# Minibinder variants against a DUF1440 domain-containing protein from Actinomycetes

Target sequence: MHSITKGLLAGAAGTLALDLVSYGDMLLRGRAASTVPAQVADRLAGRAGVPLGQGEERENRSQAAGALMGYATGIGAGVAYGLLRPRRRPLPVLVAGPLLGAAVMAGANAPATALRLTDPGSWDLASWVSDIVPHLVYGLTTAAAYHAMR

Starting binder sequence: QKKKKKLKKKYKKEFKKFLDYLKKNYGISDEDYSNLDNVFDLHFKKPSSGKNTILLDNGGVLKIVRDPNTLTFTYYDKDGKPVATLTFDLSPAQ

Co-folded model of the target and the binder:
């Protein structure tokens, strides 16, 4: 199986695992989802000259675009992992997974911070844990799934 | 659901007056005004966790606290002083 195909499928599996952990946390603690991805999508669309509309339509489009950006990021990072992984001295899954998860977490939060839609310096402990753990799960799942396929 | 949409419309009018006040007295940008209009809709729908600080172009900060029964917006000026606040009651008994 080609590295791009393995990366796509591994990234999709990791994204599913991330979502299950995040929704599981929402179920267990009764917390709401973050609005930051919707806000990022909305700000980017506006700056790109393709505003998402007004009122309820804008709200719904912002949430949908934020979710689609998340899937693109998770699947895309899986493809990038397959293309960029060290082949001569491959990293163990327990190292590659957390590194991949940290990279995807940084890739999501850096644009939000640059757009001034979140401030990681002001996050409480629960917010940090609620972001780190799902991304760790993403990275471990994606790396493990990639190397489980032949 | 009909009751919640009616309440949202009422509170949206109050929130726009709050944004008008911030624009007039502290000079929030038109882009921030537009973004915050959508931010109200997103936070009214559901409580959100810990990531509710927005840095504005004028150097100010808007902090949003959404509990099951309240939604609070606090504006901090460029010096970090909380100079305006707006709290909405979302309890079922209103």
């Amino acid at each position: 199986m080609h590295s791009i195909t393995k990366g796509l499928l591994a990234g999709a599996a990791g994204t599913l695992a991330l979502d299950l952990v995040s929704y599981g946390d929402m179920l267990l603690r009764g917390r709401a989802a973050s609005t930051v991805p919707a806000q990022v999508a909305d700000r980017l669309a506006g700056r790109a000259g393709v505003p998402l509309g007004q009122g309820e339509e804008r709200e719904n489009r912002s949430q949908a675009a934020g979710a689609l950006m998340g899937y693109a990021t998770g699947i895309g990072a899986g493809v990038a992992y397959g293309l960029l992984r060290p082949r001569r001295r491959p990293l163990p899954v327990l190292v590659a997974g957390p590194l991949l998860g940290a990279a995807v977490m940084a890739g999501a939060n850096a644009p939000a911070t640059a757009l001034r839609l979140t401030d990681p310096g002001s996050w409480d402990l629960a917010s940090w844990v609620s972001d780190i753990v799902p991304h760790l799960v993403y990275g471990l799942t994606t790396a493990a799934a990639y190397h489980a396929m032949r | 659901q009909k009751k919640k949409k009616k309440l949202k419309k009422k509170y949206k009018k109050e929130f726009k007056k709050f944004l008008d006040y911030l624009k007039k007295n502290y000079g929030i940008s038109d882009e921030d005004y537009s973004n915050l209009d959508n931010v109200f809709d997103l936070h009214f729908k559901k409580p959100s966790s810990g990531k509710n600080t927005i840095l504005l172009d004028n150097g100010g900060v808007l902090k949003i606290v959404r509990d099951p029964n309240t939604l609070t917006f606090t504006y901090y000026d460029k010096d970090g002083k909380p100079v305006a606040t707006l709290t909405f009651d979302l309890s079922p008994a209103q």

All structures and binding outcomes here come from computational predictions, not measurements.

## 1. Asp41Ala/Lys45Arg

In the binder's second helix, Asp41 rests against the like-charged target Glu59, and Lys45 grazes target Glu59, Asn60 and Gln63. The variant's predicted binding underperforms the starting sequence, which remains the parent. No reliable pose emerges to explain why removing an apparent repulsion brings no gain.

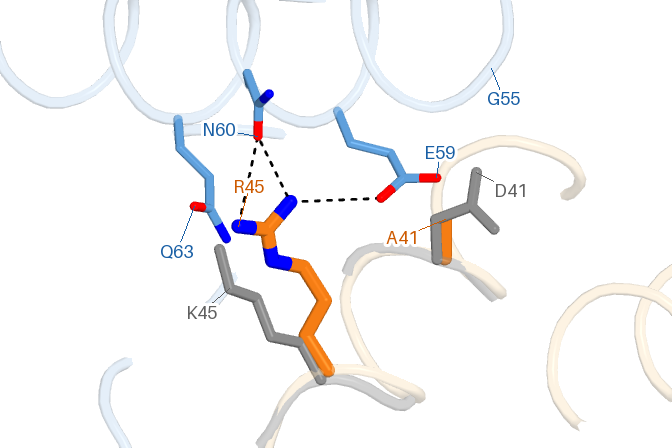
Asp41Ala/Lys45Arg near target Glu59, Asn60 and Gln63, with old side chains gray, new ones orange and target residues blue. Dashes in these pictures mark polar contacts in a single prediction; the text goes by what most predictions agree on, which may be fewer bonds.

## 2. Asp41Glu/Leu55Phe

Binder Asp41 neighbors target Glu59, while Leu55, in the first strand, pairs backbones with target Arg116 and packs against it. Predicted affinity worsens, and the parent sequence stays. The pose is uncertain, so neither the longer acid nor the bulkier ring can be singled out.

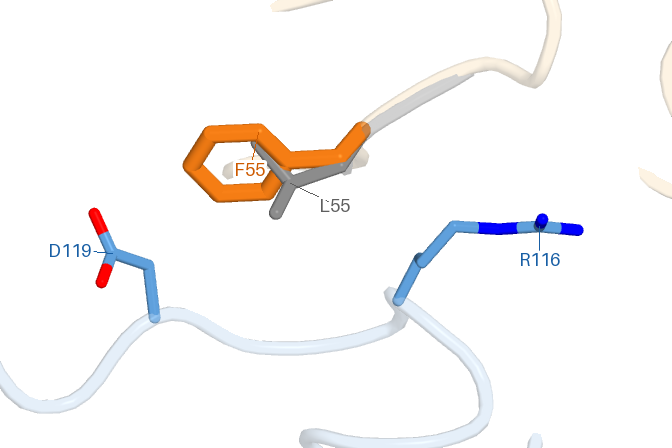
Leu55Phe beside target Arg116 and Asp119.

## 3. Leu42Gln/Ile54Ser

The binder's helical Leu42 packs against target Thr35, Ala38 and Gln63; its strand residue Ile54 skims target Gln39, Arg116 and Leu117. The prediction reads as a large loss in affinity, and both mutations are dropped. No dependable pose forms, but two polar replacements plausibly sacrifice hydrophobic packing.

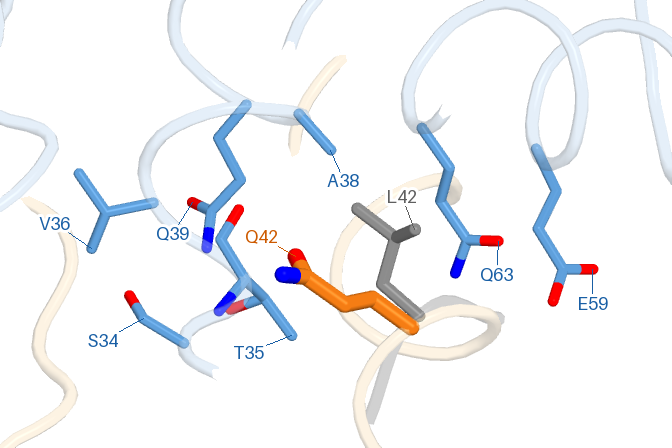
Leu42Gln laid onto the parent's pose, near target Thr35, Ala38 and Gln63.

## 4. Asn38Tyr/Leu42Thr/Leu56Phe

Binder Asn38, in the second helix, hydrogen-bonds to target Asp42 and Ser62 and leans on target Arg58. Leu42 packs around target Thr35, and Leu56 makes a backbone hydrogen bond to target Arg116. The expected effect on affinity is strongly detrimental, so the parent stands. The binder cannot be placed reliably, leaving the cause open.

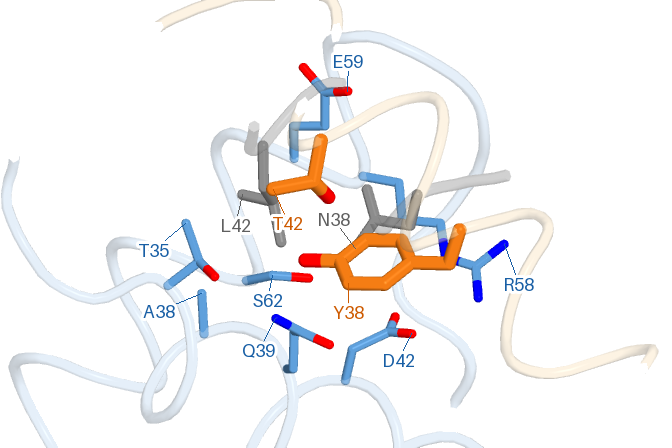
Asn38Tyr/Leu42Thr near target Thr35, Ala38, Asp42, Arg58 and Ser62.

## 5. Lys5Phe/Asp37Glu

Lys5, in the binder's first helix, brushes target Glu56; Asp37, in the second, has no lasting target contact. The predicted binding verdict is an improvement, and this variant becomes the parent sequence. Neither position gains a contact. Binder Lys46 now packs on target Ala32, but that hardly explains the result.

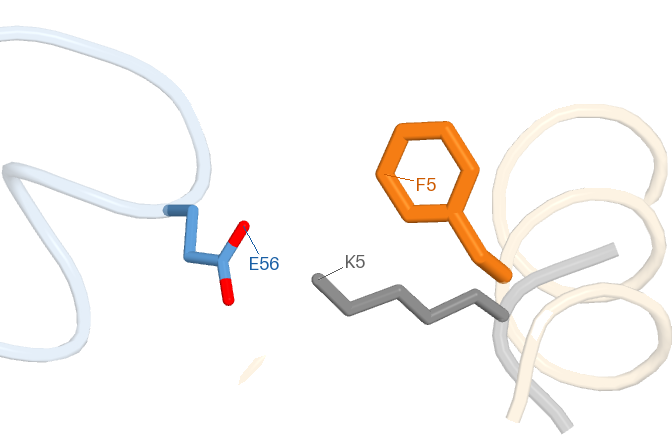
Lys5Phe beside target Glu56.

## 6. Phe5Tyr/Glu31Gln

Binder Phe5 grazes target Glu56, and Glu31, in the second helix, forms salt bridges with target Arg43 and Arg47. The pair is predicted to hurt binding and is not kept. Tyr5 makes no stable contact, and neutral Gln31 only skims the arginines. Lost charge pairing is the likelier cause.

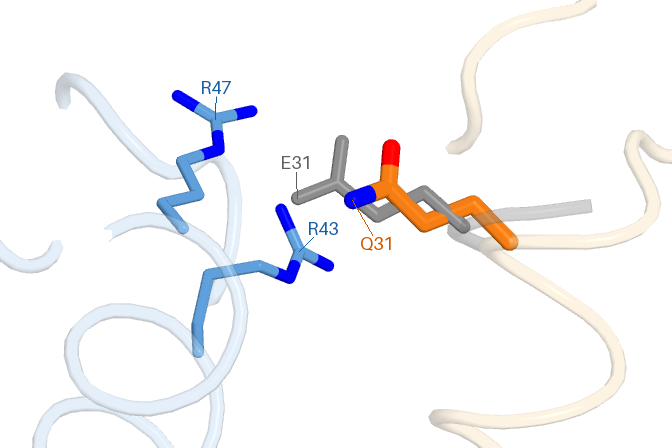
Glu31Gln beside target Arg43 and Arg47.

## 7. Asn38Leu/Ser49Thr

Binder Asn38 hydrogen-bonds to target Asp42 and Ser62, while loop residue Ser49 lightly touches target Ala32 through Ser34. The variant's modelled binding outperforms the parent, which it replaces. Leu38 packs against target Asp42, Arg58, Glu59 and Ser62, Thr49 brushes target Ser127, and binder Asn35 gains a hydrogen bond to target Gln39. Leucine probably fits well among the carbon portions of these polar side chains.

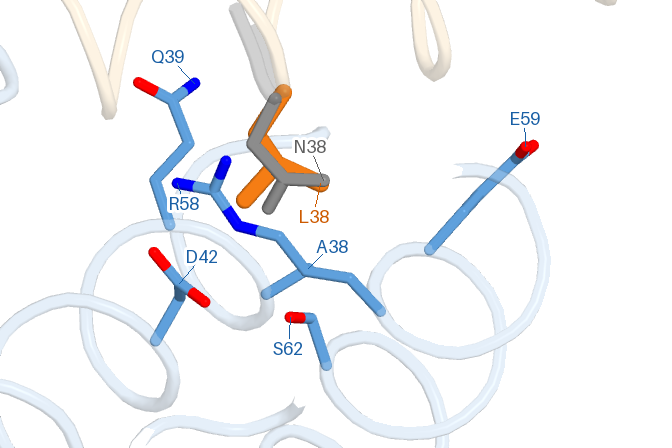
Asn38Leu among target Asp42, Arg58, Glu59 and Ser62.

## 8. Lys8Asn/Asp41Asn/Lys51Trp

Binder Lys8, in the first helix, forms a salt bridge with target Glu59, next to Asp41. Strand residue Lys51 pairs with target Asp131 and packs on target Trp123 and Ser127. Computed affinity worsens sharply, and the parent is retained. Asn8 loses contact, Asn41 hydrogen-bonds to target Glu59, and Trp51 rests on target Asp124. Losing both lysine salt bridges probably outweighs the relieved repulsion.

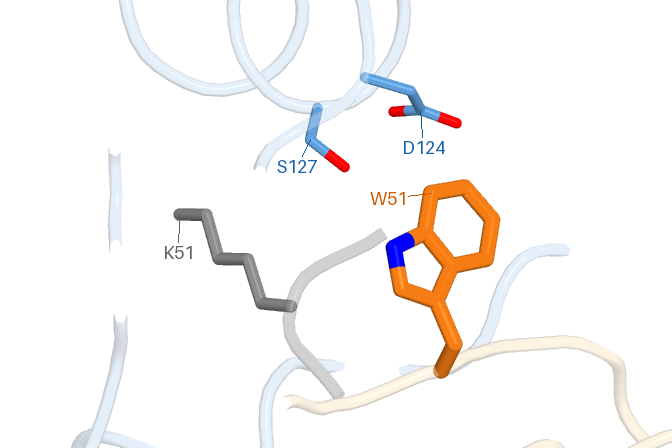
Lys51Trp near target Asp124 and Ser127, with the parent laid onto the new pose.

## 9. Leu38Pro/Leu42Tyr

These binder leucines sit a helical turn apart, Leu38 against target Asp42, Arg58, Glu59 and Ser62, and Leu42 against target Thr35, Ala38 and Gln63. A large drop in affinity is expected, so both leucines stay. No trustworthy pose results; proline may distort the helix, and tyrosine may crowd its site.

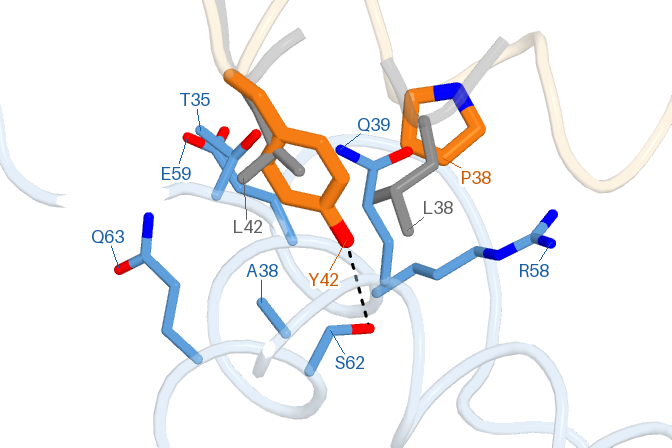
Leu38Pro/Leu42Tyr near target Thr35, Ala38, Arg58 and Glu59.

## 10. Asn35Phe/Lys45His

Along the binder's second helix, Asn35 hydrogen-bonds to target Gln39, and Lys45 now forms a salt bridge with target Glu59. The predicted effect on affinity is detrimental, and the parent is unchanged. Phe35 packs on target Gln39, Arg43 and Leu117, but His45 only grazes target Glu59, and binder Glu31 loses both arginine partners. The added packing apparently cannot repay the lost salt bridges.

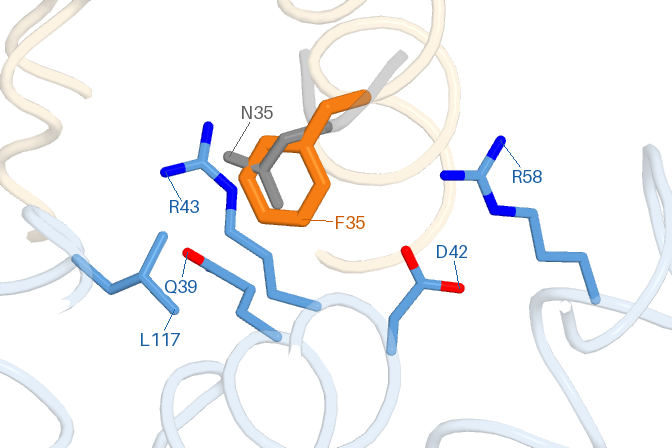
Asn35Phe near target Gln39, Arg43 and Leu117.

## 11. Lys46Gln/Pro47Thr

In the binder loop after the second helix, Lys46 packs on target Ala32 and Pro47 just reaches it. The modelled verdict is improved binding, making this the parent sequence. Gln46 keeps the packing and hydrogen-bonds to the target Ala33 backbone; Thr47 makes no lasting contact. Binder Ser48 gains hydrogen bonds to the backbone of target Gly30 and Ala32, and Lys45 to target Gln63. Removing proline may let the loop settle against the target.

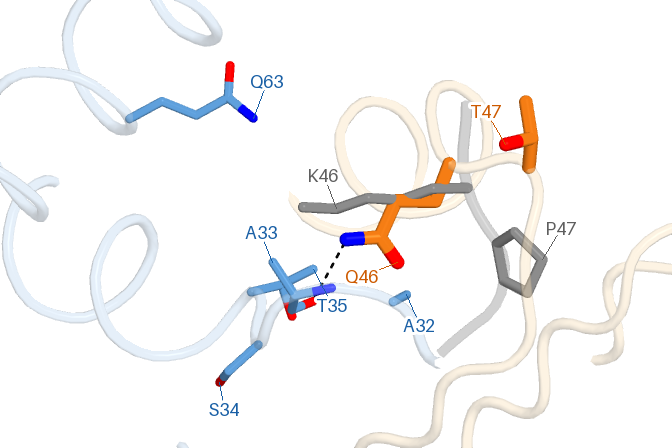
Lys46Gln/Pro47Thr near target Ala32, Ala33 and Gln63.

## 12. Leu38Ile/Leu56Arg

Binder Leu38 packs on target Asp42, Arg58 and Glu59, and Leu56 hydrogen-bonds through its backbone to target Arg116. These mutations are predicted to hurt binding badly and are discarded. Ile38 no longer packs on target Glu59, Arg56 barely reaches target Arg116, and the binder loop loses hydrogen bonds to target Gly30 and Ala32. Isoleucine's different branching or repulsion between the arginines could be responsible.

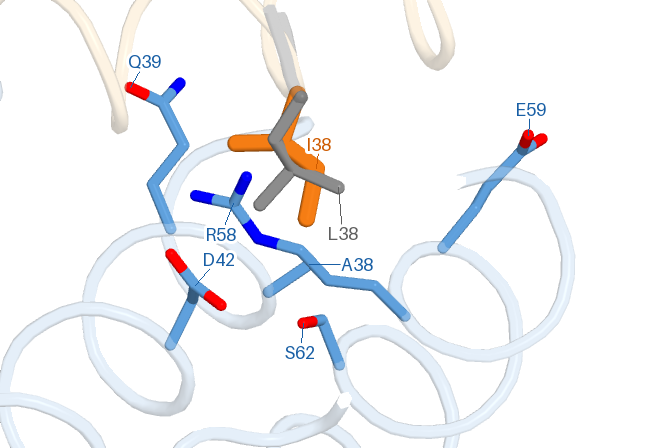
Leu38Ile among target Asp42, Arg58 and Glu59.

## 13. Asn35Thr/Ser48Gly/Gly50Gln

Binder Asn35 hydrogen-bonds to target Gln39, and Ser48 to the backbone of target Gly30 and Ala32. Gly50, opening the first strand, skims target Ala32. Predicted binding outperforms the parent, and all three mutations carry forward. Binder Thr35 packs on and hydrogen-bonds to target Arg43. Gly48 gives up its hydrogen bonds, but Gln50 bonds to the backbone of target Ala32 and Ala33, and Ile54 packs on target Leu117. Together, these gains presumably exceed the losses.

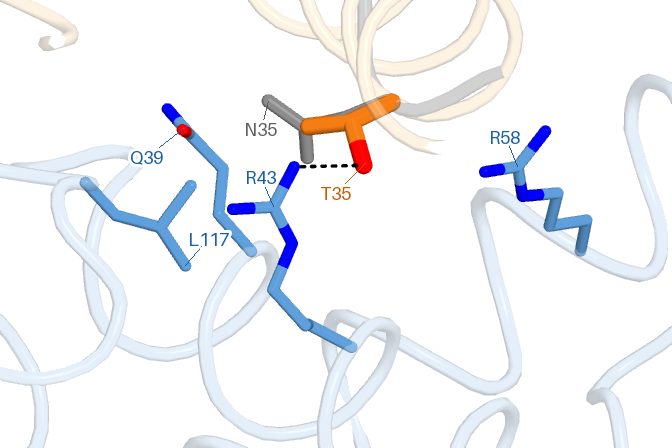
Asn35Thr near target Gln39 and Arg43.

## 14. Asn52Gln/Ile64Val

Asn52, in the binder's first strand, hydrogen-bonds to target Gln39 and the target Leu117 backbone; Ile64, in the second, has no stable target contact. Predicted affinity is roughly maintained, and the parent stays. Gln52 keeps both bonds and adds packing on target Val36, while Val64 remains uninvolved. Lost helix contacts, including binder Leu42 on target Ala38, may offset the gain.

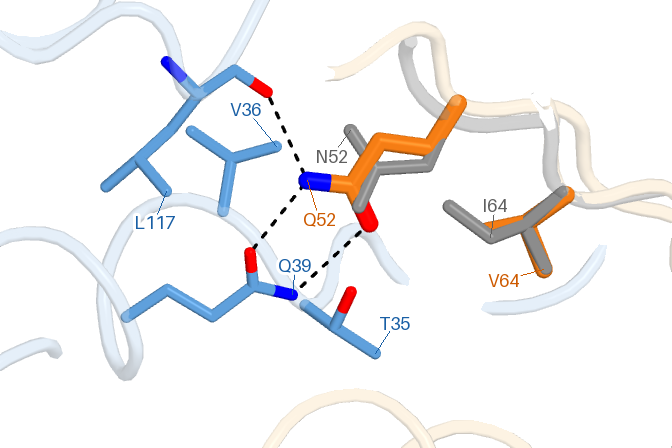
Asn52Gln/Ile64Val, with target Val36, Gln39 and Leu117.

## 15. Asn52Gln/Pro82Glu

Binder Asn52 links target Gln39 and Leu117, while loop residue Pro82 makes no lasting target contact. The prediction suggests no real difference in affinity, so neither mutation is adopted. Glu82 finds no partner, and Gln52 makes the same contacts as before, suggesting that either amide suits this position.

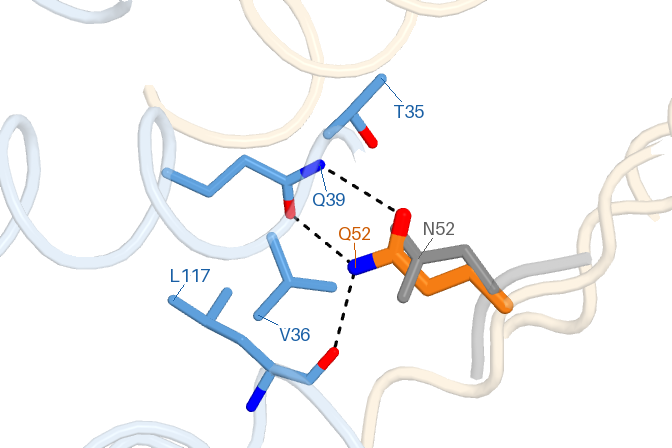
Asn52Gln near target Val36, Gln39 and Leu117.

## 16. Lys16Leu/Val39Thr/His43Tyr

Lys16, in the binder's first helix, has no regular target contact. In the second, Val39 packs on target Gln39, and His43 packs on and hydrogen-bonds to target Thr35. Little effect on affinity is expected, and the parent remains. Leu16 stays uninvolved, Thr39 hydrogen-bonds to target Gln39, and Tyr43 keeps only the packing. Hydrogen bonds gained and lost seem to balance.

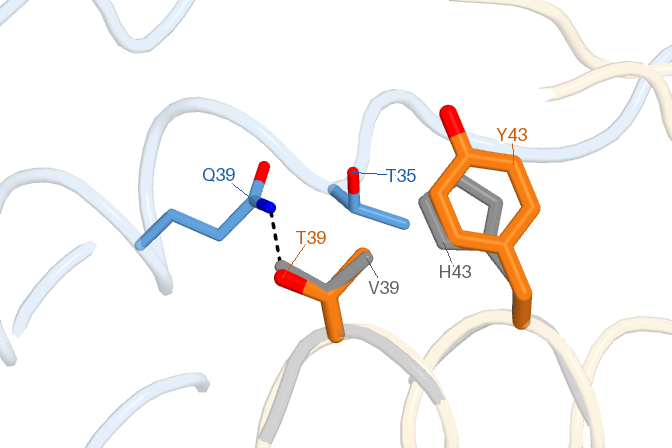
Val39Thr/His43Tyr beside target Thr35 and Gln39.

## The resulting design

Variant 13 is the best overall, with a confidently modelled interface and far better predicted binding than the start. It carries Lys5Phe/Asn35Thr/Asp37Glu/Asn38Leu/Lys46Gln/Pro47Thr/Ser48Gly/Ser49Thr/Gly50Gln.

Final binder sequence: QKKKFKLKKKYKKEFKKFLDYLKKNYGISDEDYSTLELVFDLHFKQTGTQKNTILLDNGGVLKIVRDPNTLTFTYYDKDGKPVATLTFDLSPAQ

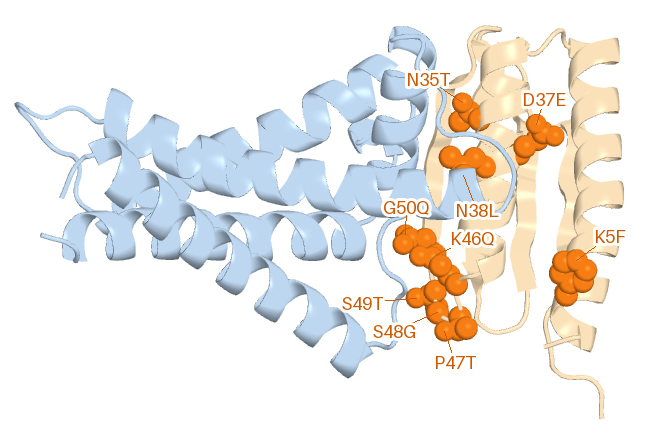
The final complex, with the target pale blue, the binder pale orange and side chains that differ from the start as orange spheres.

## What the target wants from a binder

Mutations are always tested in groups, so single-position preferences are inferences. The predictions favor leucines at binder positions 38 and 42, the first against target Asp42, Arg58 and Glu59, the second against target Thr35, Ala38 and Gln63. Every variant replacing either leucine fares far worse.

They also favor complementary charges: binder Glu31 and Asp32 facing target Arg47 and Arg43, Lys8 and Lys45 facing target Glu59, and Lys51 near target Asp124 or Asp131. Small, polar Thr35 on the binder suits target Arg43.

Binder Gln46 and Gln50 supply amides for the exposed backbone of target Ala32 and Ala33. Binder position 52 takes either asparagine or glutamine, and the strand from Ile54 to Leu56 lies along target Arg116 and Leu117.

The predictions argue against removing salt bridges, putting proline into the contact helix, or placing phenylalanine or arginine at binder position 56. Even the apparent repulsion at binder Asp41 is no easy fix, since no variant changing it improves predicted binding.